# Redesigning an antibody against a YcfA-like protein

The target is a bacterial YcfA-like protein: MTKIDKLIARLLAKPKDLTFDELVAIFKSFGFEVGNKGKTSGSRVEFYSEELDISFYTHKPHPSSIVKSYVIKEVIVFLKEKELL

The starting antibody Fv, numbered sequentially along each chain, is: VH: EVQLQESGPSLVKPSQTLSLTCSVTGDSNSKEKQSWIRKFPGNKLEYMGYISKEGKIYYHPSLKSRISITRDTSKNQYYLQLNSVTTEDTATYYCASGLEYVWGAGTTVTVSS VL: DIVLTQSPATLSVTPGDSVSLSCRASQSVLLRLHWYQQKSHESPRLLIKYARTSASGIPSRFSGSGSGTDFTLSINSVETEDFGMYFCQQRAPSSNTFGGGTKLEIK

This is the structural model for those sequences.
Amino acid sequence: MTKIDKLIARLLAKPKDLTFDELVAIFKSFGFEVGNKGKTSGSRVEFYSEELDISFYTHKPHPSSIVKSYVIKEVIVFLKEKELL
Amino acid sequence: EVQLQESGPSLVKPSQTLSLTCSVTGDSNSKEKQSWIRKFPGNKLEYMGYISKEGKIYYHPSLKSRISITRDTSKNQYYLQLNSVTTEDTATYYCASGLEYVWGAGTTVTVSS
Amino acid sequence: DIVLTQSPATLSVTPGDSVSLSCRASQSVLLRLHWYQQKSHESPRLLIKYARTSASGIPSRFSGSGSGTDFTLSINSVETEDFGMYFCQQRAPSSNTFGGGTKLEIK
């Protein structure tokens, strides 16, 4: 079982301890780039796929590095709707 | 539903320019990414290049000096030009839309004197 | 450039057999590996995208697995319409390449 397989399985289990770095790795595995596209709101993050021409927007978790549960739900919905999962 | 159809000459002489047209019908997304792929005798596929939704162009490095991909969005047409062809350019040429989800029927081009 | 090596080159089977086709990448493509079927005198048809996700309308007997460099297309109980060529493709940011193909033929 590869690291990518474990990360996808963790995401789908809706964990309470998914880190932002783990979320970034999940998006990168599908070919997304991560960045802050000139926003003045500070922690806003864009996961962008040039190949698919789609984006998922979120915010870096603060003060911890743990991704909030509602974000995990939104990511799962997004990946399924875009037929990546 | 999207349909793609390649058109152009079936025979081209060495040193000439191969020019093909991809006509796209049945699609409201006239500015999708459009790709050109060719299949050589012996079933080898080569990705030739694309023009993105925004008009950004990519060419395979081995073809970069001879290839041109352009479009006319008012006609829903995409064009391939390949200069200075040799017999090694004999292939079936396909256009494909999006992430190669939809392919045209292909057009076979023979390069021969 | 990323080289995709497909094996075997030819696979001869009887309808009803289950088979696995391999695609190996020269460097990691993560999940960006796609599978196509091409029957004689037809254009390629997308079967599996992003290593494991079925394209629309693809029979459930087709499935994909793998990540990184080692990928498998599985066909459970081959049907007569499944004979033909199978290609893998990767789309890294500055590279887009196909494997050399596996021919699935009747024994």
């Amino acid at each position: 079982m590869t690291k990518i397989d474990k990360l996808i399985a963790r995401l789908l289990a809706k964990p309470k301890d998914l880190t932002f770095d783990e979320l970034v790795a999940i998006f990168k595995s599908f070919g997304f780039e991560v960045g802050n596209k000139g926003k003045t709101s500070g922690s806003r993050v864009e996961f962008y796929s040039e190949e698919l021409d789609i984006s998922f927007y979120t915010h870096k978790p603060h003060p911890s590095s743990i991704v909030k549960s509602y974000v995990i739900k939104e990511v799962i919905v997004f990946l399924k709707e875009k037929e990546l999962l | 539903e999207v349909q793609l159809q390649e058109s152009g000459p079936s025979l081209v002489k060495p040193s000439q320019t191969l020019s093909l047209t991809c006509s796209v019908t049945g699609d409201s997304n006239s500015k999708e990414k459009q790709s050109w792929i060719r299949k050589f005798p012996g079933n080898k596929l080569e990705y030739m290049g694309y023009i993105s939704k925004e008009g950004k162009i990519y060419y395979h490095p081995s073809l970069k000096s001879r290839i041109s991909i352009t479009r006319d969005t008012s006609k829903n047409q995409y064009y391939l030009q390949l200069n200075s062809v040799t017999t090694e350019d004999t292939a079936t040429y396909y256009c494909a839309s999006g992430l190669e989800y939809v392919w045209g029927a292909g057009t076979t081009v023979t390069v021969s004197s | 450039d990323i080289v995709l090596t497909q094996s075997p080159a030819t696979l001869s089977v009887t309808p009803g057999d289950s088979v696995s086709l391999s695609c190996r990448a020269s460097q990691s493509v993560l999940l960006r590996l796609h599978w196509y079927q091409q029957k004689s005198h037809e254009s390629p048809r997308l079967l599996i995208k992003y290593a494991r996700t079925s394209a629309s309308g693809i029979p459930s007997r087709f499935s994909g697995s793998g990540s990184g460099t080692d990928f498998t297309l599985s066909i459970n109980s081959v049907e007569t319409e499944d004979f033909g060529m199978y290609f893998c493709q990767q789309r890294a940011p500055s590279s887009n390449t196909f494997g050399g193909g596996t021919k699935l033929e009747i024994k």

All structures and binding outcomes here come from computation rather than measurement.

## The acidic patches and their neighbours

What happens when light Tyr50 to Asp in CDR-L2 is paired with light Arg91 to Pro in CDR-L3? The calculation strongly disfavors this candidate relative to the template, the best design so far. In the template, light Tyr50 rests against target Phe30 and Leu84 and hydrogen-bonds to target Glu51, which also forms a salt bridge with light Arg91. The candidate has no reliable docking, plausibly because it removes a ring and a positive charge while putting an acid near another acid.

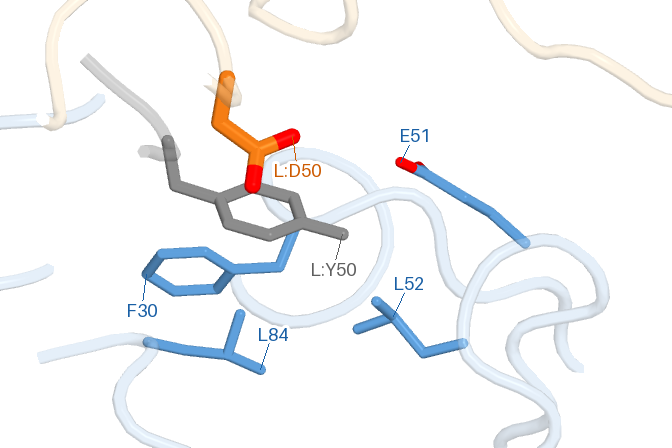
Light Tyr50 to Asp near target Phe30, Glu51 and Leu84, with the old side chain gray, the new one orange and target residues blue. In every panel, a dashed line is a polar contact in that particular model; the description keeps to bonds found in a majority of the models.

How about heavy Glu54 to Thr in CDR-H2 with light Arg52 to Asn in CDR-L2? The pair is predicted to destabilize the complex greatly. Heavy Glu54 sits near the like-charged target Asp53, while light Arg52 pairs with target Asp5. Losing that salt bridge may outweigh any relief from repulsion, though the new model is too uncertain to tell.

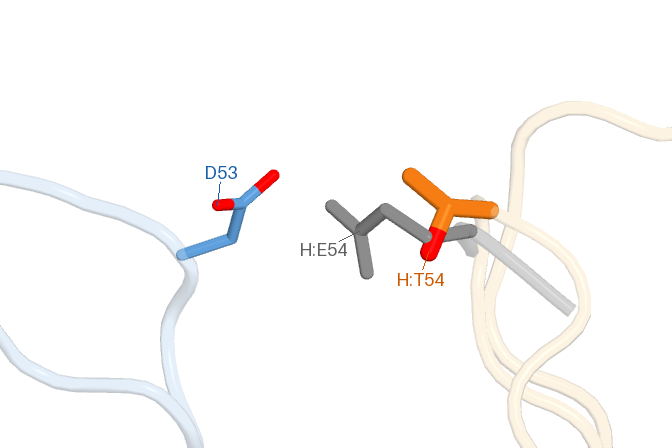
Heavy Glu54 to Thr near target Asp53, overlaid on the template's pose.

What comes of heavy Leu99 to Tyr in CDR-H3, with light Tyr50 to Trp and light Arg91 to Ser? The calculation disfavors the trio. Heavy Tyr99 lies against target Glu51 and Leu52, as the leucine does. Light Trp50 adds contact with target Leu52 but loses the hydrogen bond to Glu51, and light Ser91 offers that glutamate a hydrogen bond in place of a salt bridge. Poorer pairing with the acid may be the cost, along with some lost CDR-L1 packing.

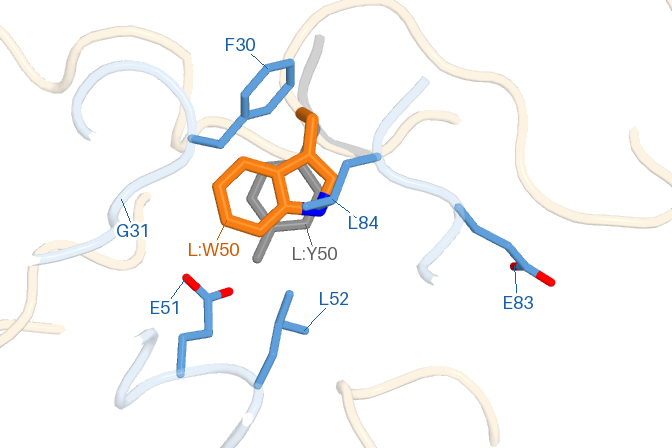
Light Tyr50 to Trp among target Phe30, Glu51, Leu52 and Leu84.

## The light-chain loops around target Phe30 and Glu51

How does CDR-L1 respond to light Leu30 to Arg, Leu31 to Phe and Arg32 to Lys? A large destabilization is predicted, with no dependable binding geometry. The template's leucines cover target Ile4 and Ser29, and light Leu31 and Arg32 both touch target Phe30. A new charge and a bulky ring probably fit this surface less well.

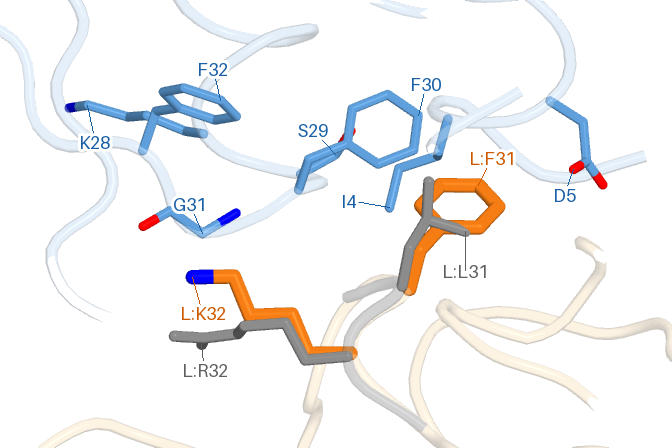
Light Arg32 to Lys and Leu31 to Phe near target Ile4, Ser29 and Phe30, overlaid on the template's pose.

What about light Tyr50 to Arg and Thr53 to Phe, both in CDR-L2? This candidate is heavily disfavored by the calculation. It gives up the tyrosine's ring along with a threonine that hydrogen-bonds to the backbone of target Leu84 and touches Leu85. No trustworthy structure emerges, so lost packing and crowding by phenylalanine remain guesses.

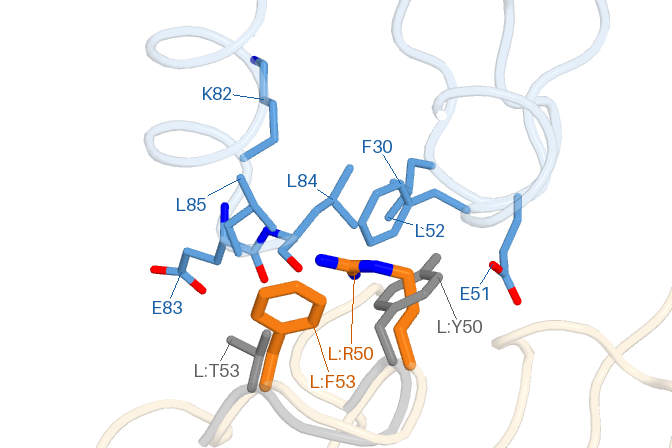
Light Tyr50 to Arg and Thr53 to Phe near target Phe30, Leu84 and Leu85, overlaid on the template's pose.

Where do light Leu31 to His and His34 to Tyr, both in CDR-L1, lead? They are predicted to destabilize the complex severely, leaving its arrangement uncertain. The first replacement puts a polar ring where leucine meets target Ile4 and Phe30. The second enlarges a residue that only grazes target Glu51. Either could be responsible.

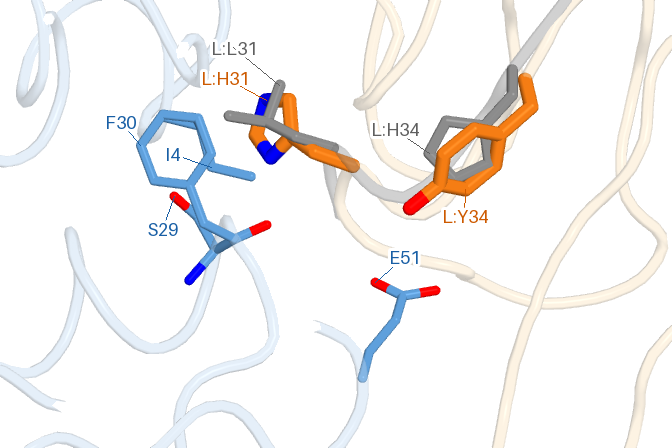
Light Leu31 to His and His34 to Tyr near target Ile4, Phe30 and Glu51, overlaid on the template's pose.

What is the effect of light Arg32 to Trp with light Arg91 to Asn? The calculation strongly disfavors it and cannot place the antibody with confidence. Light Arg32 lies along target Phe30 and Gly31, where a rigid tryptophan may not fit, and neutral asparagine cannot reproduce light Arg91's salt bridge to target Glu51.

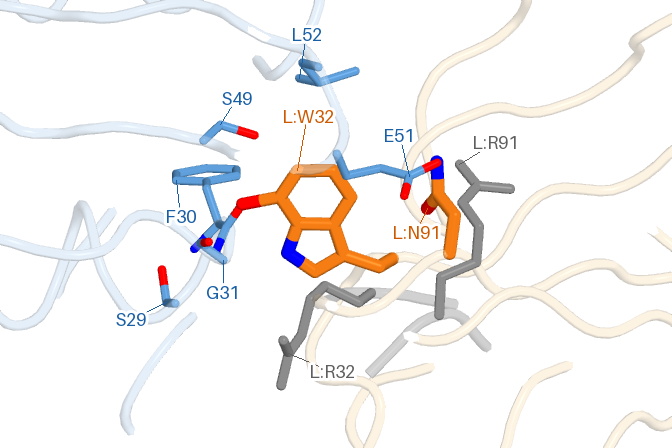
Light Arg32 to Trp and Arg91 to Asn near target Phe30, Gly31 and Glu51.

## CDR-H2 and CDR-L2

How do heavy Glu54 to Asn, light Arg52 to Asn and light Arg91 to Lys fare together? The complex is predicted to be far less stable, and no reliable pose appears. Lysine keeps a positive charge for target Glu51 but lacks arginine's broad hydrogen-bonding tip. Target Asp5 also loses its charged partner again, so the lysine cannot be singled out.

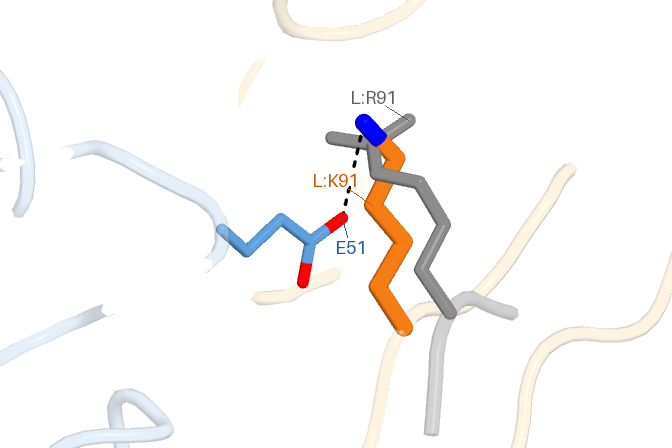
Light Arg91 to Lys beside target Glu51.

What follows from heavy Tyr50 to Arg in CDR-H2, with light Arg52 to Lys and Thr53 to Val? The calculation favors this candidate, and all three replacements enter the template. Light Lys52 retains the salt bridge to target Asp5. Light Val53 trades threonine's hydrogen bond for packing across target Glu83, Leu84 and Leu85, a stretch that plausibly suits a small nonpolar group. Heavy Arg50 makes no lasting contact where tyrosine brushed target Glu50, although nearby heavy Lys53 gains packing against target Asp53. The individual contributions cannot be separated.

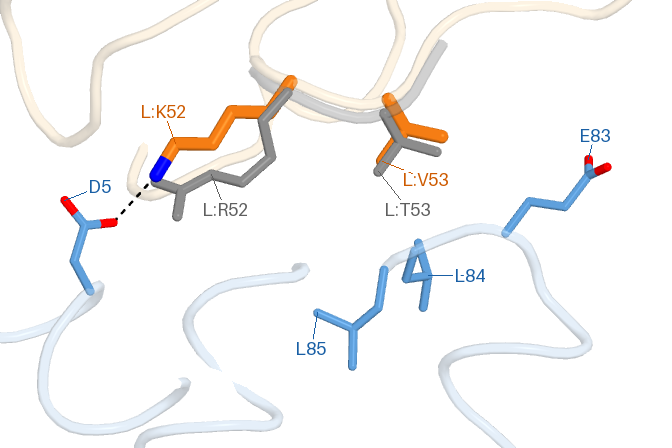
Light Thr53 to Val and Arg52 to Lys with target Asp5, Glu83, Leu84 and Leu85.

## CDR-L1 and the heavy-chain loops

What if CDR-L1 takes light Leu30 to Ser and Leu31 to Ser? The change is predicted to destabilize the complex sharply. Neither serine holds a steady contact, so the leucines' packing against target Ile4, Ser29 and Phe30 disappears, as does light Leu31's backbone hydrogen bond to Ser29. The antibody shifts position, suggesting that the leucines help anchor it.

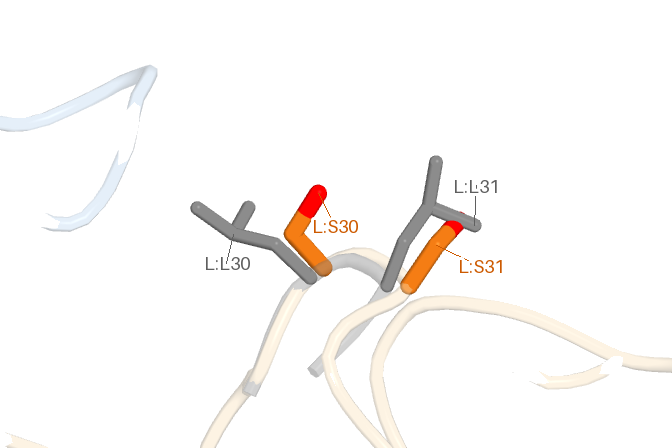
Light Leu31 to Ser and Leu30 to Ser, with the template overlaid on the new pose and no target residue close enough to draw.

How does heavy Glu54 to Tyr fare alongside heavy Tyr101 to Phe in CDR-H3? The pair is strongly disfavored by the calculation and yields no credible docking. It removes a like charge near target Asp53 and a hydroxyl from a residue that only skims target Leu52. Those contacts do not explain the result.

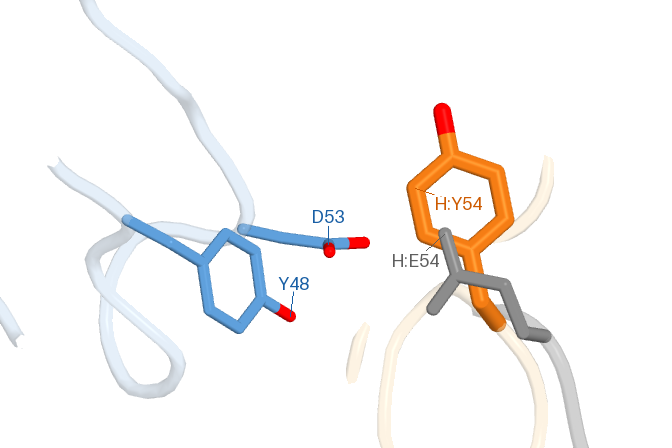
Heavy Glu54 to Tyr near target Tyr48 and Asp53, overlaid on the template's pose.

And light Leu31 to Met, with the framework replacement light Lys49 to Phe? A much less stable complex is predicted, with no settled geometry. Light Lys49 lies against target Glu83 and forms a salt bridge that phenylalanine cannot make. Flexible methionine may also fit target Ile4 and Phe30 less snugly than branched leucine.

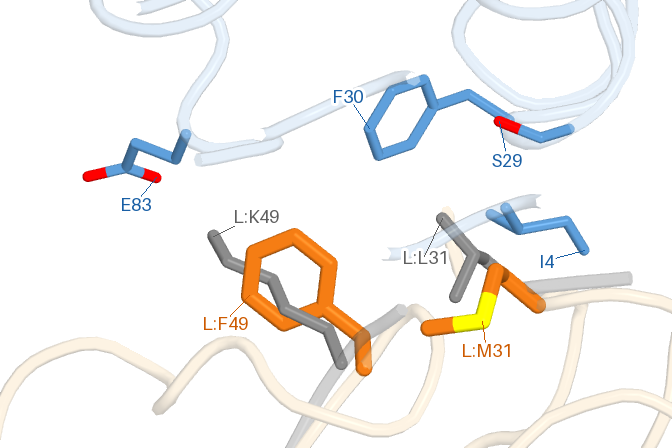
Light Leu31 to Met and Lys49 to Phe near target Ile4, Phe30 and Glu83, overlaid on the template's pose.

What does heavy Ser52 to Asn in CDR-H2 do together with light Arg32 to Val? The pair is predicted to stabilize the complex, and both join the template. Heavy Asn52 hydrogen-bonds to target Glu50, where serine had no steady contact. Light Val32 lets go of target Gly31 but stays against Phe30, a natural partner for a nonpolar side chain. Target Glu51 gains a salt bridge to heavy Lys33 while losing its packing with heavy Leu99 and its hydrogen bond to light Tyr50. Either replacement could drive the gain.

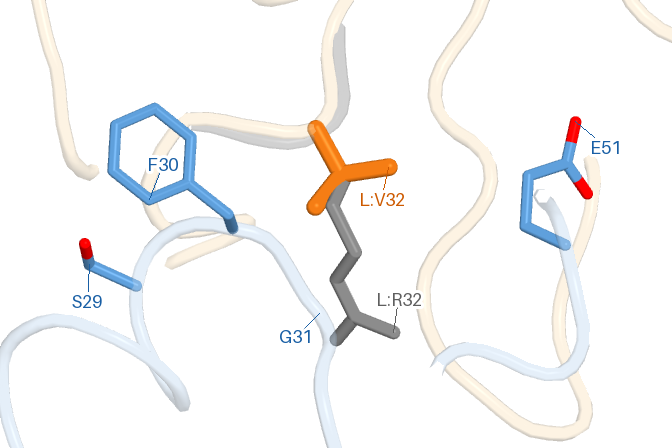
Light Arg32 to Val near target Ser29, Phe30, Gly31 and Glu51.

What results from heavy Glu54 to Trp, Leu99 to Gly and Tyr101 to Val? The calculation disfavors them by a wide margin and finds no convincing pose. Glycine removes the side chain touching target Leu52 and may loosen CDR-H3. Added bulk near target Asp53, or the loss of a ring that grazes target Glu51, could also contribute.

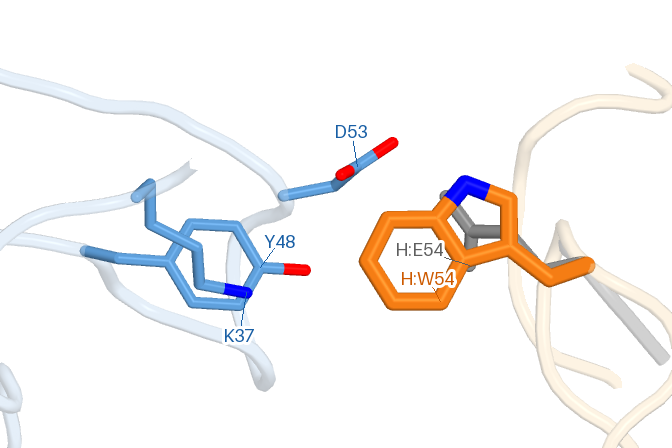
Heavy Glu54 to Trp near target Lys37, Tyr48 and Asp53, overlaid on the template's pose.

## CDR-H1, CDR-L1 and CDR-L3

What about heavy Lys33 to Leu in CDR-H1, with the reversion heavy Arg50 to Tyr? Predicted stability is essentially unchanged, so the template stays. Their salt bridges to target Glu51 and Glu50 vanish, and the leucine merely brushes both acids. Hydrogen bonds may compensate, since heavy Tyr50 makes one to target Glu50, and light His34 and Tyr50 each gain one to target Glu51.

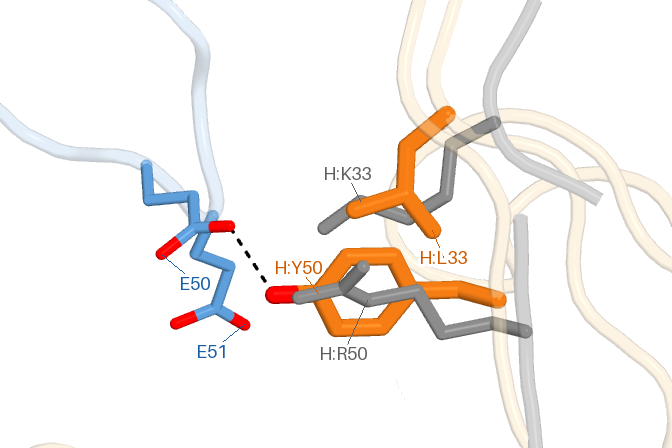
Heavy Lys33 to Leu and Arg50 to Tyr beside target Glu50 and Glu51.

How do light Leu30 to Glu and Leu31 to Glu compare with the template? They are strongly disfavored by the calculation. Contacts with target Ser29 and Phe30 survive, including the backbone hydrogen bond, but neither glutamate covers target Ile4, and light Glu31 sits near target Asp5. Lost nonpolar packing and charge repulsion are likely costs, and the heavy chain also loses salt bridges.

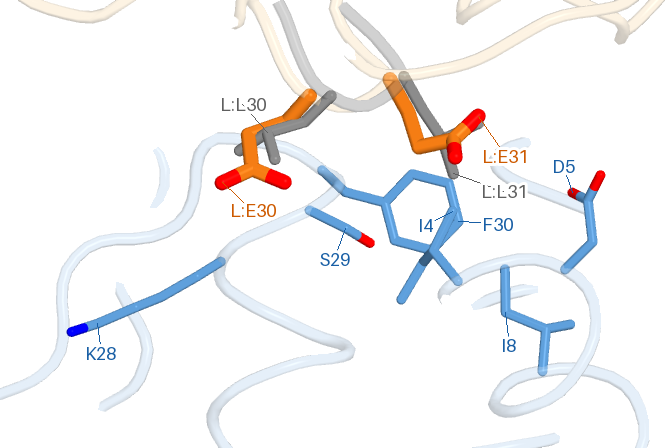
Light Leu31 to Glu and Leu30 to Glu near target Ile4, Asp5, Ser29 and Phe30.

What happens with heavy Tyr58 to Val in CDR-H2 and light Asn96 to Trp in CDR-L3? The calculation favors the pair, and both are kept. Neither old residue has a steady target contact, nor does heavy Val58, but the larger light Trp96 reaches target Glu51. Light His34 and Tyr50 gain hydrogen bonds to that glutamate. Heavy Lys33 swaps its salt bridge there for a hydrogen bond to the backbone of target Glu50, and heavy Asn52 loses its bond to Glu50. Closer enclosure of Glu51 may explain the gain, though the tryptophan is not tested alone.

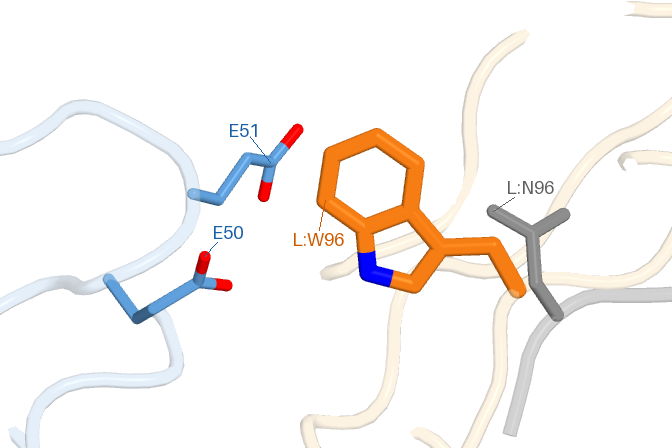
Light Asn96 to Trp beside target Glu50 and Glu51.

## The whole interface

This last candidate is the best overall, and the calculation strongly favors it over the starting antibody. It carries heavy Arg50, Asn52 and Val58, with light Val32, Lys52, Val53 and Trp96.

Its sequence is: VH: EVQLQESGPSLVKPSQTLSLTCSVTGDSNSKEKQSWIRKFPGNKLEYMGRINKEGKIVYHPSLKSRISITRDTSKNQYYLQLNSVTTEDTATYYCASGLEYVWGAGTTVTVSS VL: DIVLTQSPATLSVTPGDSVSLSCRASQSVLLVLHWYQQKSHESPRLLIKYAKVSASGIPSRFSGSGSGTDFTLSINSVETEDFGMYFCQQRAPSSWTFGGGTKLEIK

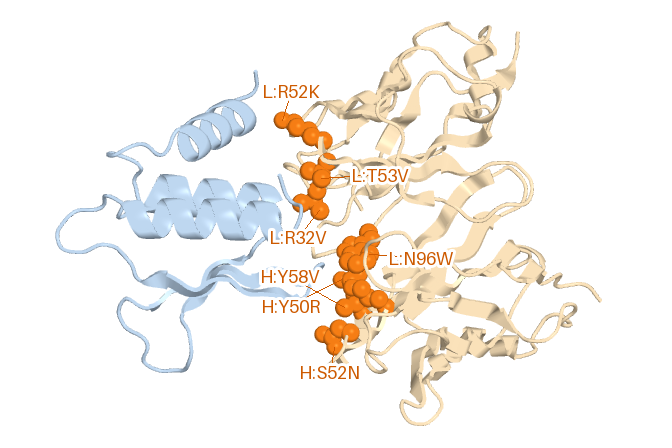
The final complex, with the target pale blue, the antibody pale orange and side chains that differ from the start as orange spheres.

The predictions favor a binder that covers this target's nonpolar surface with its light chain. That means leucines at light 30 and 31 over target Ile4 and Ser29, tyrosine at light 50 against target Phe30 and Leu84, and compact valines at light 32 and 53.

They also favor positive partners for the target's acids: light Lys49 for Glu83, lysine or arginine at light 52 for Asp5, and light Arg91 for Glu51, which light His34, Tyr50 and Trp96 and heavy Leu99 help surround. Heavy Lys33 and Arg50 pair with target Glu50 in the final model, but their charges appear more replaceable.

The calculations argue against polar or charged residues at light 30 and 31, and against stripping the light chain's salt bridges. Every candidate that replaces light Leu31, Tyr50 or Arg91 is disfavored, as is every one that replaces heavy Glu54, despite its like-charged neighbour on the target. Because the replacements always come in groups, these preferences are firmer for the combinations than for any single residue.